# Substitutions in a nanobody designed against a Trm112 family protein

Target, a Trm112 family protein from Poribacteria bacterium: MPIKEDLLQILCCPITKIPVRMLEPAELEQVNHQIATTKVANVGGEIVERPLDEGLITENDQTIYRVTANIPNMIPDEGIPVVTDLLSLTNS

Starting nanobody, numbered sequentially along the chain: QVQLQESGGGLVQPGGSLRLSCAASGSISSFDAVGWYRQAPGKQRELVAAISSIGFTNYADSVKGRFTISRDNAKNTVYLQMNSLKPEDTAVYYCTALELSTYDLYWGQGTQVTVSS

Computed backbone of the complex, before any changes:
Amino acid sequence: MPIKEDLLQILCCPITKIPVRMLEPAELEQVNHQIATTKVANVGGEIVERPLDEGLITENDQTIYRVTANIPNMIPDEGIPVVTDLLSLTNS
Amino acid sequence: QVQLQESGGGLVQPGGSLRLSCAASGSISSFDAVGWYRQAPGKQRELVAAISSIGFTNYADSVKGRFTISRDNAKNTVYLQMNSLKPEDTAVYYCTALELSTYDLYWGQGTQVTVSS
Repeated sequence: MPIKEDLLQILCCPITKIPVRMLEPAELEQVNHQIATTKVANVGGEIVERPLDEGLITENDQTIYRVTANIPNMIPDEGIPVVTDLLSLTNS
Repeated sequence: QVQLQESGGGLVQPGGSLRLSCAASGSISSFDAVGWYRQAPGKQRELVAAISSIGFTNYADSVKGRFTISRDNAKNTVYLQMNSLKPEDTAVYYCTALELSTYDLYWGQGTQVTVSS
């Protein structure tokens, strides 16, 4: 069951309160590639060991939160900081 | 146990203004965001505007520049100021509150806004 559209439209980062959006498939693929090939740490300092099924990213492109079985996991320490190598957002 | 009550809806001519109010039975600061959704007949419900607990606002593209969301913590109330109203703004408007710890949305009963000559 996908995330309910009403919920998705108003979801925000639990820390900064900045709105979130779903990662696009190409963005998800980039993030999962880095998870598989490097040591990607979450905010709490733990290494992310499993690929994301889907993800939410803050509108300022700073933090990714895991979505598993269409349930968001927006726990502050489990956010994945967007560093340069994790995700290269394509403009134009 | 959270109760949200909207007021301020009604009939208005194109170009007119209305201010919607949403009073909460509990503290509005306990929610991560409060917002307004609308649903026109035959349409899907859509977020119109939201304000976070720390004051960040966001708006649907269709209302930017015309609608302003604000809140008054002393009165425990959120407002939607709607200016330059158009017939396509006709809908039932719902006050909604988000609790991130549970991913719950709490809904008011809705207030009708009708923009017509």

All structures and binding outcomes described here are computational predictions, and none comes from an assay.

1. The first candidate put Y103F into the starting design, which served as the template. The binder's Tyr103, in CDR3, lay against target Leu11, Pro72 and Met74 and hydrogen-bonded to the backbone of the latter two. Predicted affinity fell. Phenylalanine kept the nonpolar contacts and added target Leu7, while the binder's Leu105 traded Leu7 for Ile10. The hydrogen bonds were gone, which suggests that a ring here needed its hydroxyl to fit well.

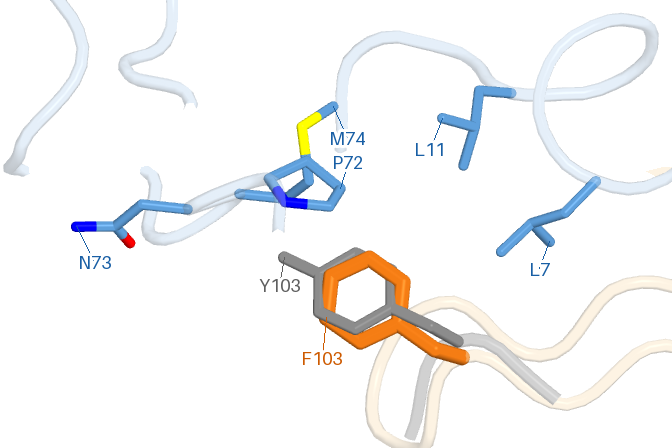
Y103F near target Leu7, Leu11, Pro72 and Met74, with the old side chain in gray, the new one in orange and target residues in blue. These views use one predicted model apiece and draw its polar contacts as dashes; some don't hold up in repeat predictions, and the text doesn't count them.

2. G35W replaced a CDR1 glycine that only grazed target Ile10. The candidate scored far below the template, and no reliable binding mode emerged. There was probably no room for an indole so close to Ile10.

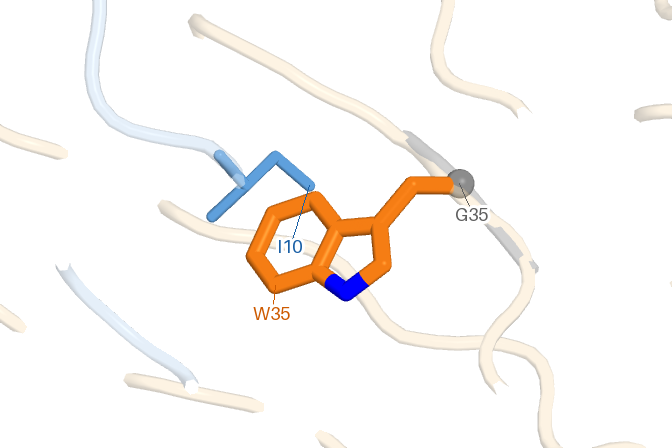
G35W overlaid on the template's pose, beside target Ile10.

3. D32Y changed the CDR1 aspartate that formed a salt bridge with target Lys17. Predicted affinity dropped sharply, and the nanobody could not be placed with confidence. Tyrosine cannot supply the negative charge that complemented the lysine, and its bulk may have added to the cost.

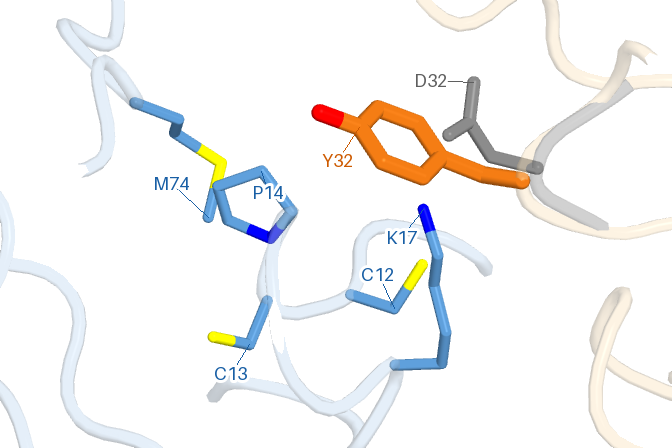
D32Y overlaid on the template's pose, near target Cys12, Pro14 and Lys17.

4. Y103W exchanged the tyrosine lying on target Leu11, Pro72 and Met74 for a larger aromatic. This scored far below the template, with an uncertain pose. The indole was probably too broad for the site and unable to reproduce tyrosine's backbone hydrogen bonds.

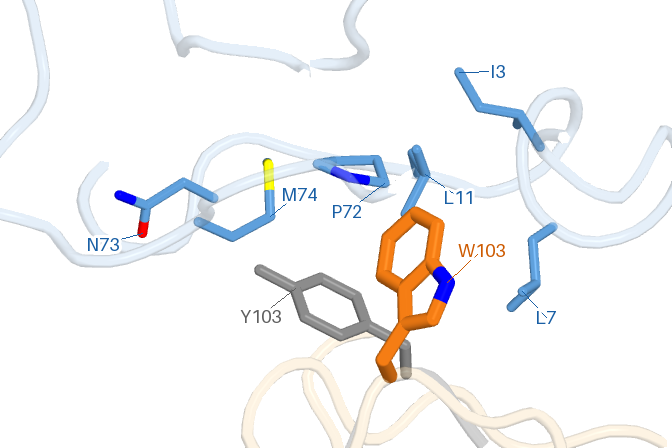
Y103W among target Leu7, Leu11, Pro72 and Met74.

5. In CDR2, N58Y replaced an asparagine resting against target Pro19. Predicted affinity was much lower, and the model settled on no convincing complex. Aromatic rings often stack well on proline, so the original contact does not explain the loss, though crowding is possible.

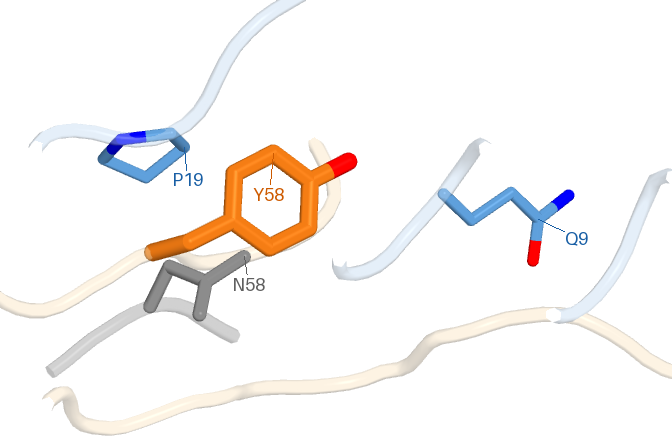
N58Y beside target Gln9 and Pro19.

6. L105V shortened the CDR3 leucine that touched Asp6 and Leu7 in a target helix. The candidate fell far below the template and had no dependable pose. Valine is hydrophobic too, but it is shorter and branches next to the backbone, so it probably could not meet the helix as leucine did.

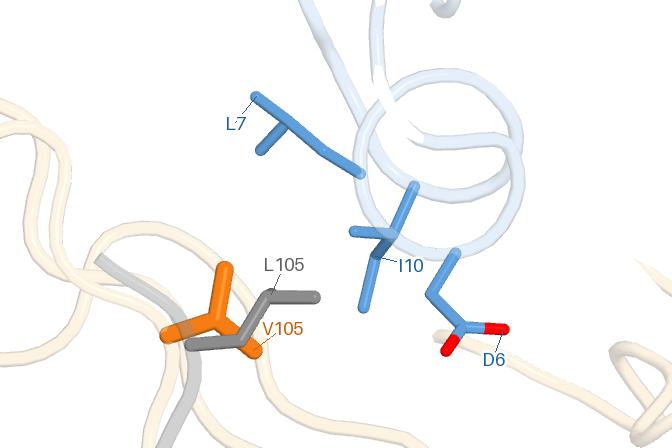
L105V overlaid on the template's pose, near target Asp6, Leu7 and Ile10.

7. Y103R put a positive charge in place of the tyrosine contacting target Leu11, Pro72 and Met74. Predicted affinity fell steeply, leaving the binding mode unresolved. Arginine can donate hydrogen bonds, but these nonpolar side chains presumably offered nothing to compensate for burying its charge.

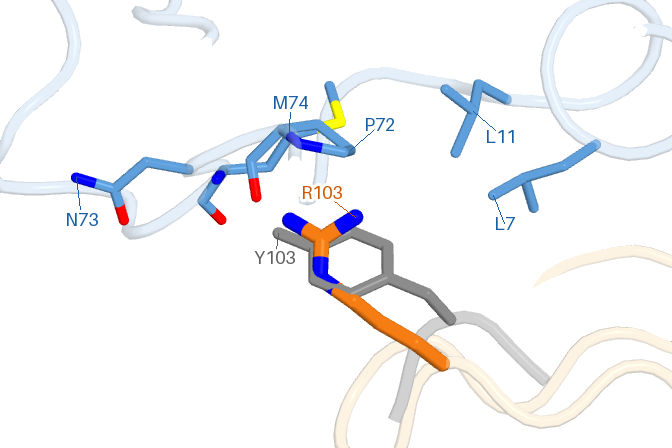
Y103R overlaid on the template's pose, near target Leu11, Pro72 and Met74.

8. L100A trimmed the CDR3 leucine that sat against Cys12 and Pro14 in a target loop. It scored far below the template, without a trustworthy pose. A methyl group probably left that hydrophobic surface uncovered.

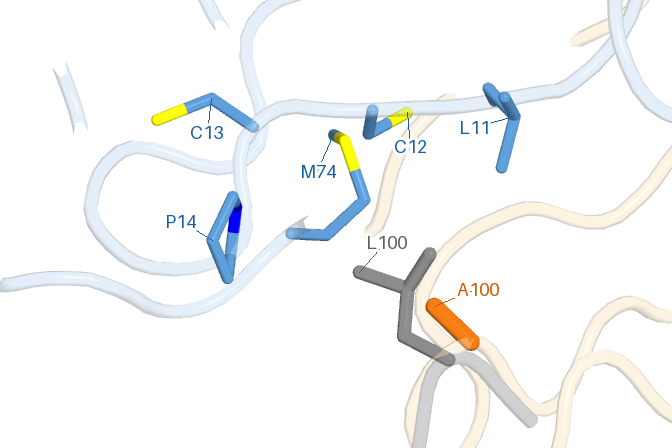
L100A near target Cys12, Pro14 and Met74.

9. A33G removed the CDR1 methyl group that touched target Ile10. The fall in predicted affinity was large, and the nanobody's placement became uncertain. Glycine may have both opened a gap beside Ile10 and loosened the backbone next to the binder's salt-bridging Asp32.

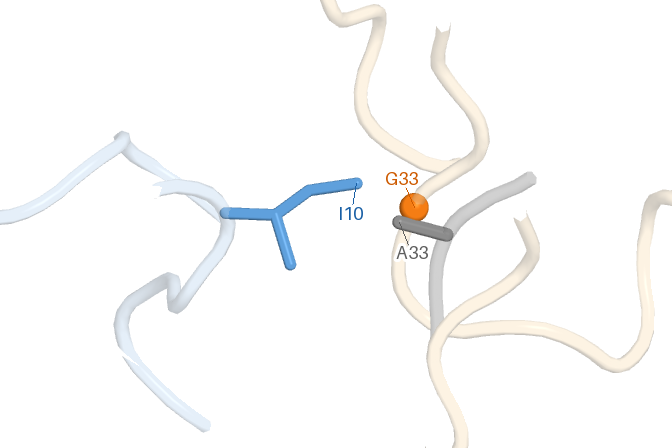
A33G beside target Ile10.

10. Y103K substituted lysine for the tyrosine that covered target Leu11, Pro72 and Met74. Predicted affinity was far lower than the template's, and no credible complex formed in the model. Together with arginine, this suggested that the patch disfavored a positive charge, even on a flexible side chain.

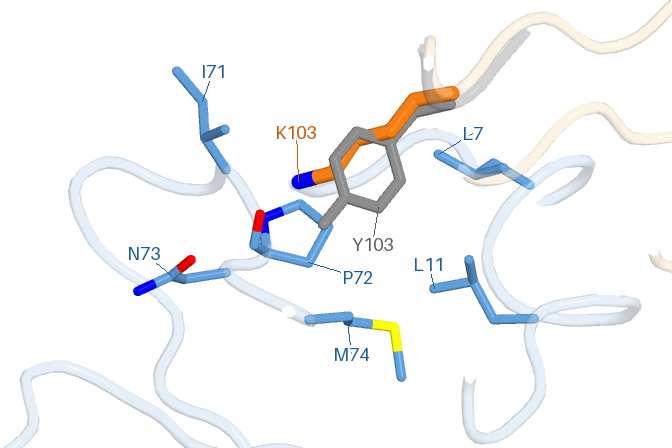
Y103K overlaid on the template's pose, near target Leu11, Pro72 and Met74.

11. L105F placed a ring where the binder's leucine met target Asp6 and Leu7. The candidate scored far below the template, and its pose was unreliable. Since a smaller and a larger hydrophobic residue had both lost ground, shape seemed to matter here more than hydrophobicity alone.

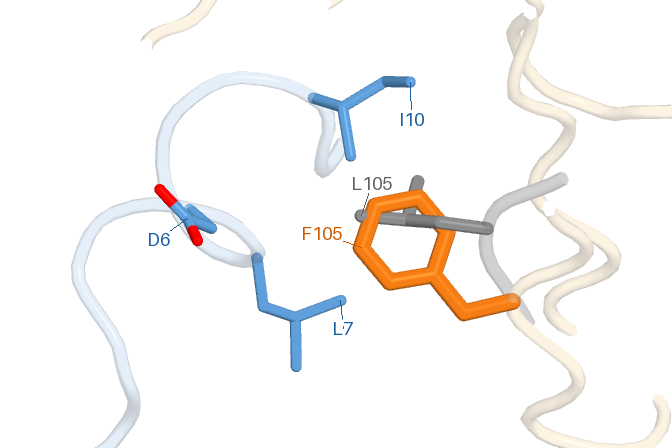
L105F near target Asp6, Leu7 and Ile10.

12. F56I replaced the CDR2 phenylalanine that leaned on target Ile18. Predicted affinity rose, and this candidate became the template. The binder's Ile56 kept the contact with Ile18 and also reached target Lys17. A compact, branched side chain probably nestled against this loop more closely than the flat ring, touching the nonpolar stem of the lysine as well as the isoleucine.

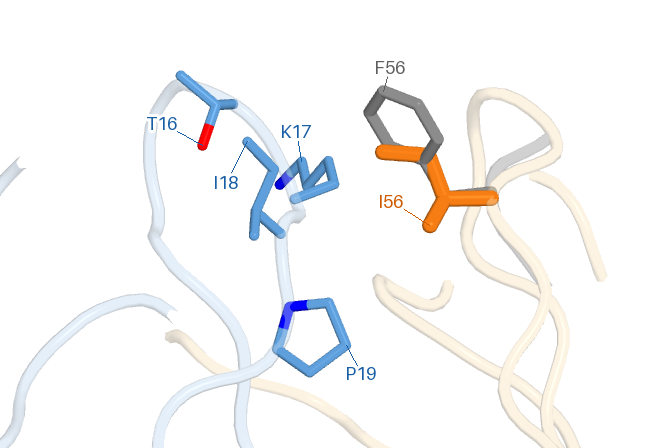
F56I against target Thr16, Lys17, Ile18 and Pro19.

13. On the template now carrying Ile56, L98M altered a CDR3 leucine in contact with target Ile10. It scored far lower, with no well-defined binding mode. The contacts give no clear reason for so large an effect from a conservative substitution, although unbranched, flexible methionine may have cradled Ile10 less well.

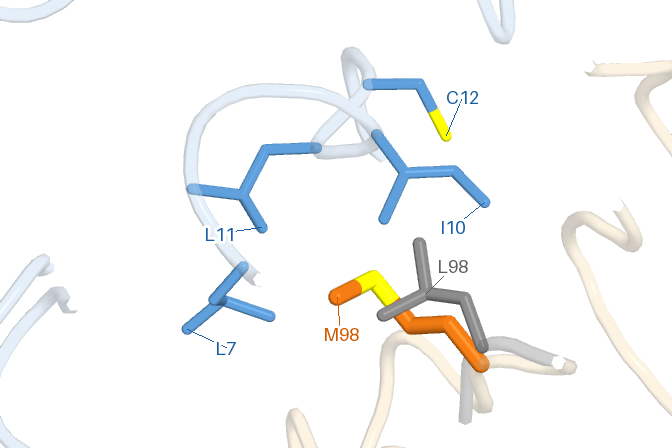
L98M overlaid on the template's pose, near target Leu7, Ile10 and Leu11.

14. Y103L put an aliphatic residue in place of the tyrosine, which in this template touched target Leu11, Pro72 and Met74 and hydrogen-bonded to the Met74 backbone. The candidate scored above the template and replaced it, carrying both F56I and Y103L forward. The binder's Leu103 touched only Pro72, while its Leu100 gained a contact with target Met74. The hydrogen bond was therefore dispensable, despite the phenylalanine result. A smaller, uncharged side chain may have let CDR3 settle differently, although the contacts only partly explain the gain and leucine was tried only alongside Ile56.

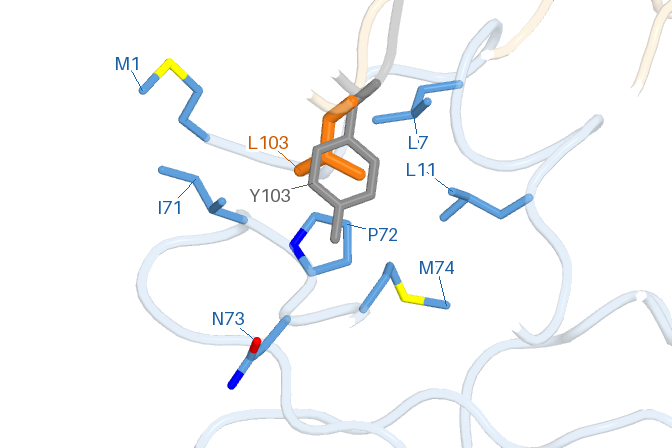
Y103L near target Leu11, Pro72 and Met74.

15. L100F enlarged the CDR3 leucine that now touched target Cys12, Pro14 and Met74. Predicted affinity fell a long way, and the model could not position the nanobody reliably. Alanine had apparently been too small and phenylalanine was probably too bulky, pointing to a space of about leucine's size.

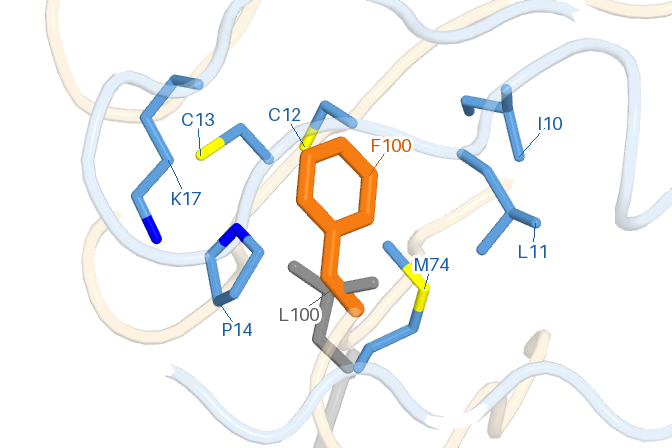
L100F overlaid on the template's pose, near target Cys12, Pro14 and Met74.

16. L98Y brought an aromatic ring to the CDR3 position where leucine met target Ile10. The result was far below the template, with the pose in doubt. Tyrosine probably crowded Ile10 or buried an unpaired hydroxyl. As with methionine, departing from leucine's shape appeared costly.

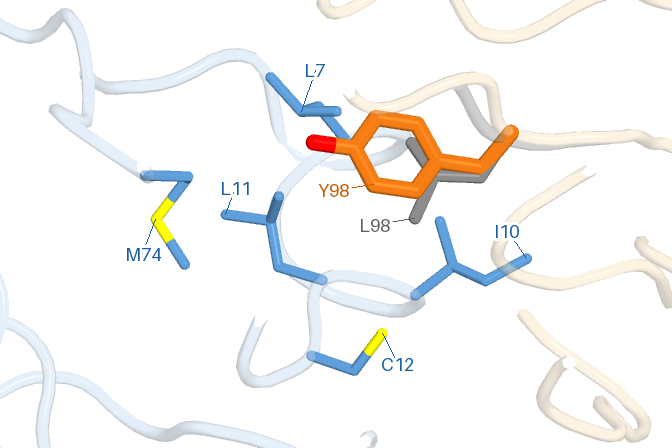
L98Y overlaid on the template's pose, near target Ile10, Leu11 and Cys12.

17. I54G stripped away the CDR2 side chain that lay along target Lys17. Predicted affinity was much lower, and no dependable complex was found. The isoleucine had probably shielded the lysine's hydrocarbon stem, and glycine may also have made the loop too mobile.

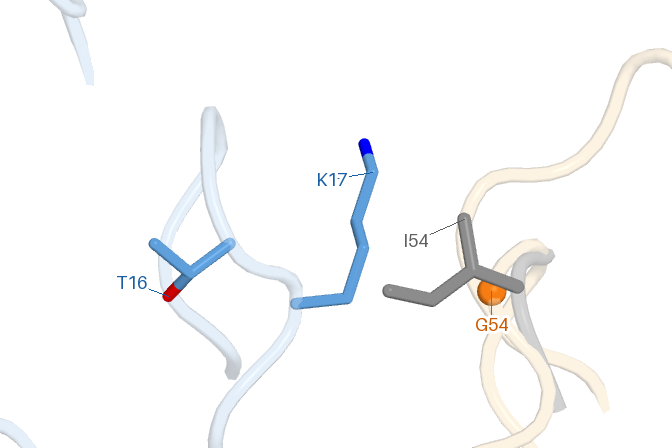
I54G overlaid on the template's pose, beside target Thr16 and Lys17.

18. L105I swapped the CDR3 leucine touching target Asp6 and Leu7 for its isomer. The candidate scored far below the template. The nanobody shifted on the target, its Ile105 made no consistent contact, and its framework Leu47 lost touch with target Ile10. With size unchanged, the likely cause was branching next to the backbone, a feature shared with valine.

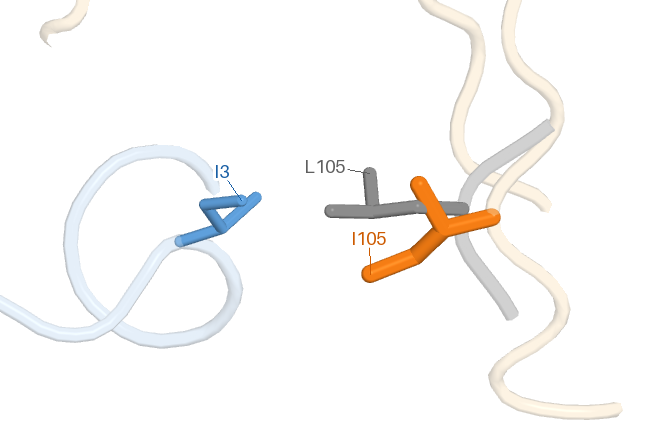
L105I near target Ile3, with the template overlaid on the new pose.

The best design was candidate 14, carrying F56I+Y103L. Its predicted affinity was higher than the starting design's, and its interface was modelled with moderate confidence.

Final nanobody: QVQLQESGGGLVQPGGSLRLSCAASGSISSFDAVGWYRQAPGKQRELVAAISSIGITNYADSVKGRFTISRDNAKNTVYLQMNSLKPEDTAVYYCTALELSTLDLYWGQGTQVTVSS

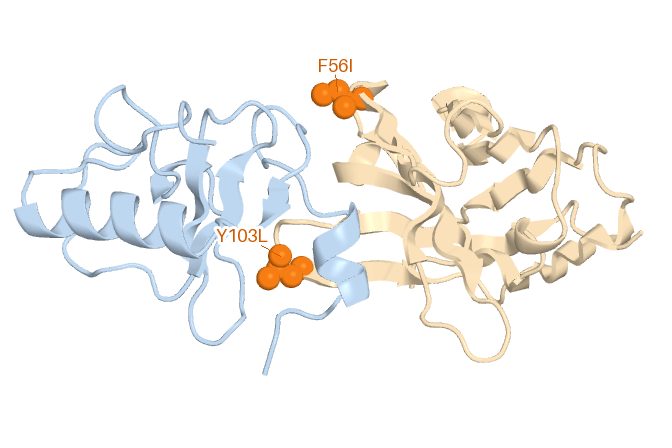
The final complex, with the target in pale blue, the binder in pale orange and the substituted side chains, Ile56 and Leu103, as orange spheres.

For this target, the predictions favored closely fitted aliphatic side chains supported by specific polar contacts. Target Ile10 was surrounded by the binder's Ala33, Ala50 and Leu98 and its framework Tyr37 and Leu47, with Gly35 best left small. Target Lys17 was best served by the negative charge of Asp32, flanked by Ser52, Ile54 and Ile56, the last also covering target Ile18. Asparagine was preferred to tyrosine at binder position 58, beside target Pro19. In the framework, Arg45 formed a salt bridge with target Asp6, Tyr37 hydrogen-bonded to that residue's backbone, Trp107 lay against it, and the Leu47 backbone hydrogen-bonded to target Gln9, though none of these positions was varied.

In CDR3, leucine scored best at every position tried: 98 against target Ile10, 100 against Cys12, Pro14 and Met74, 103 against Pro72, and 105 against Asp6 and Leu7. The predictions argued against introducing larger aromatic side chains, placing a positive charge at 103, giving up the Asp32 salt bridge, or cutting back the side chains at 33, 54 and 100. Even conservative replacements for leucine at 98 and 105 carried a large predicted cost.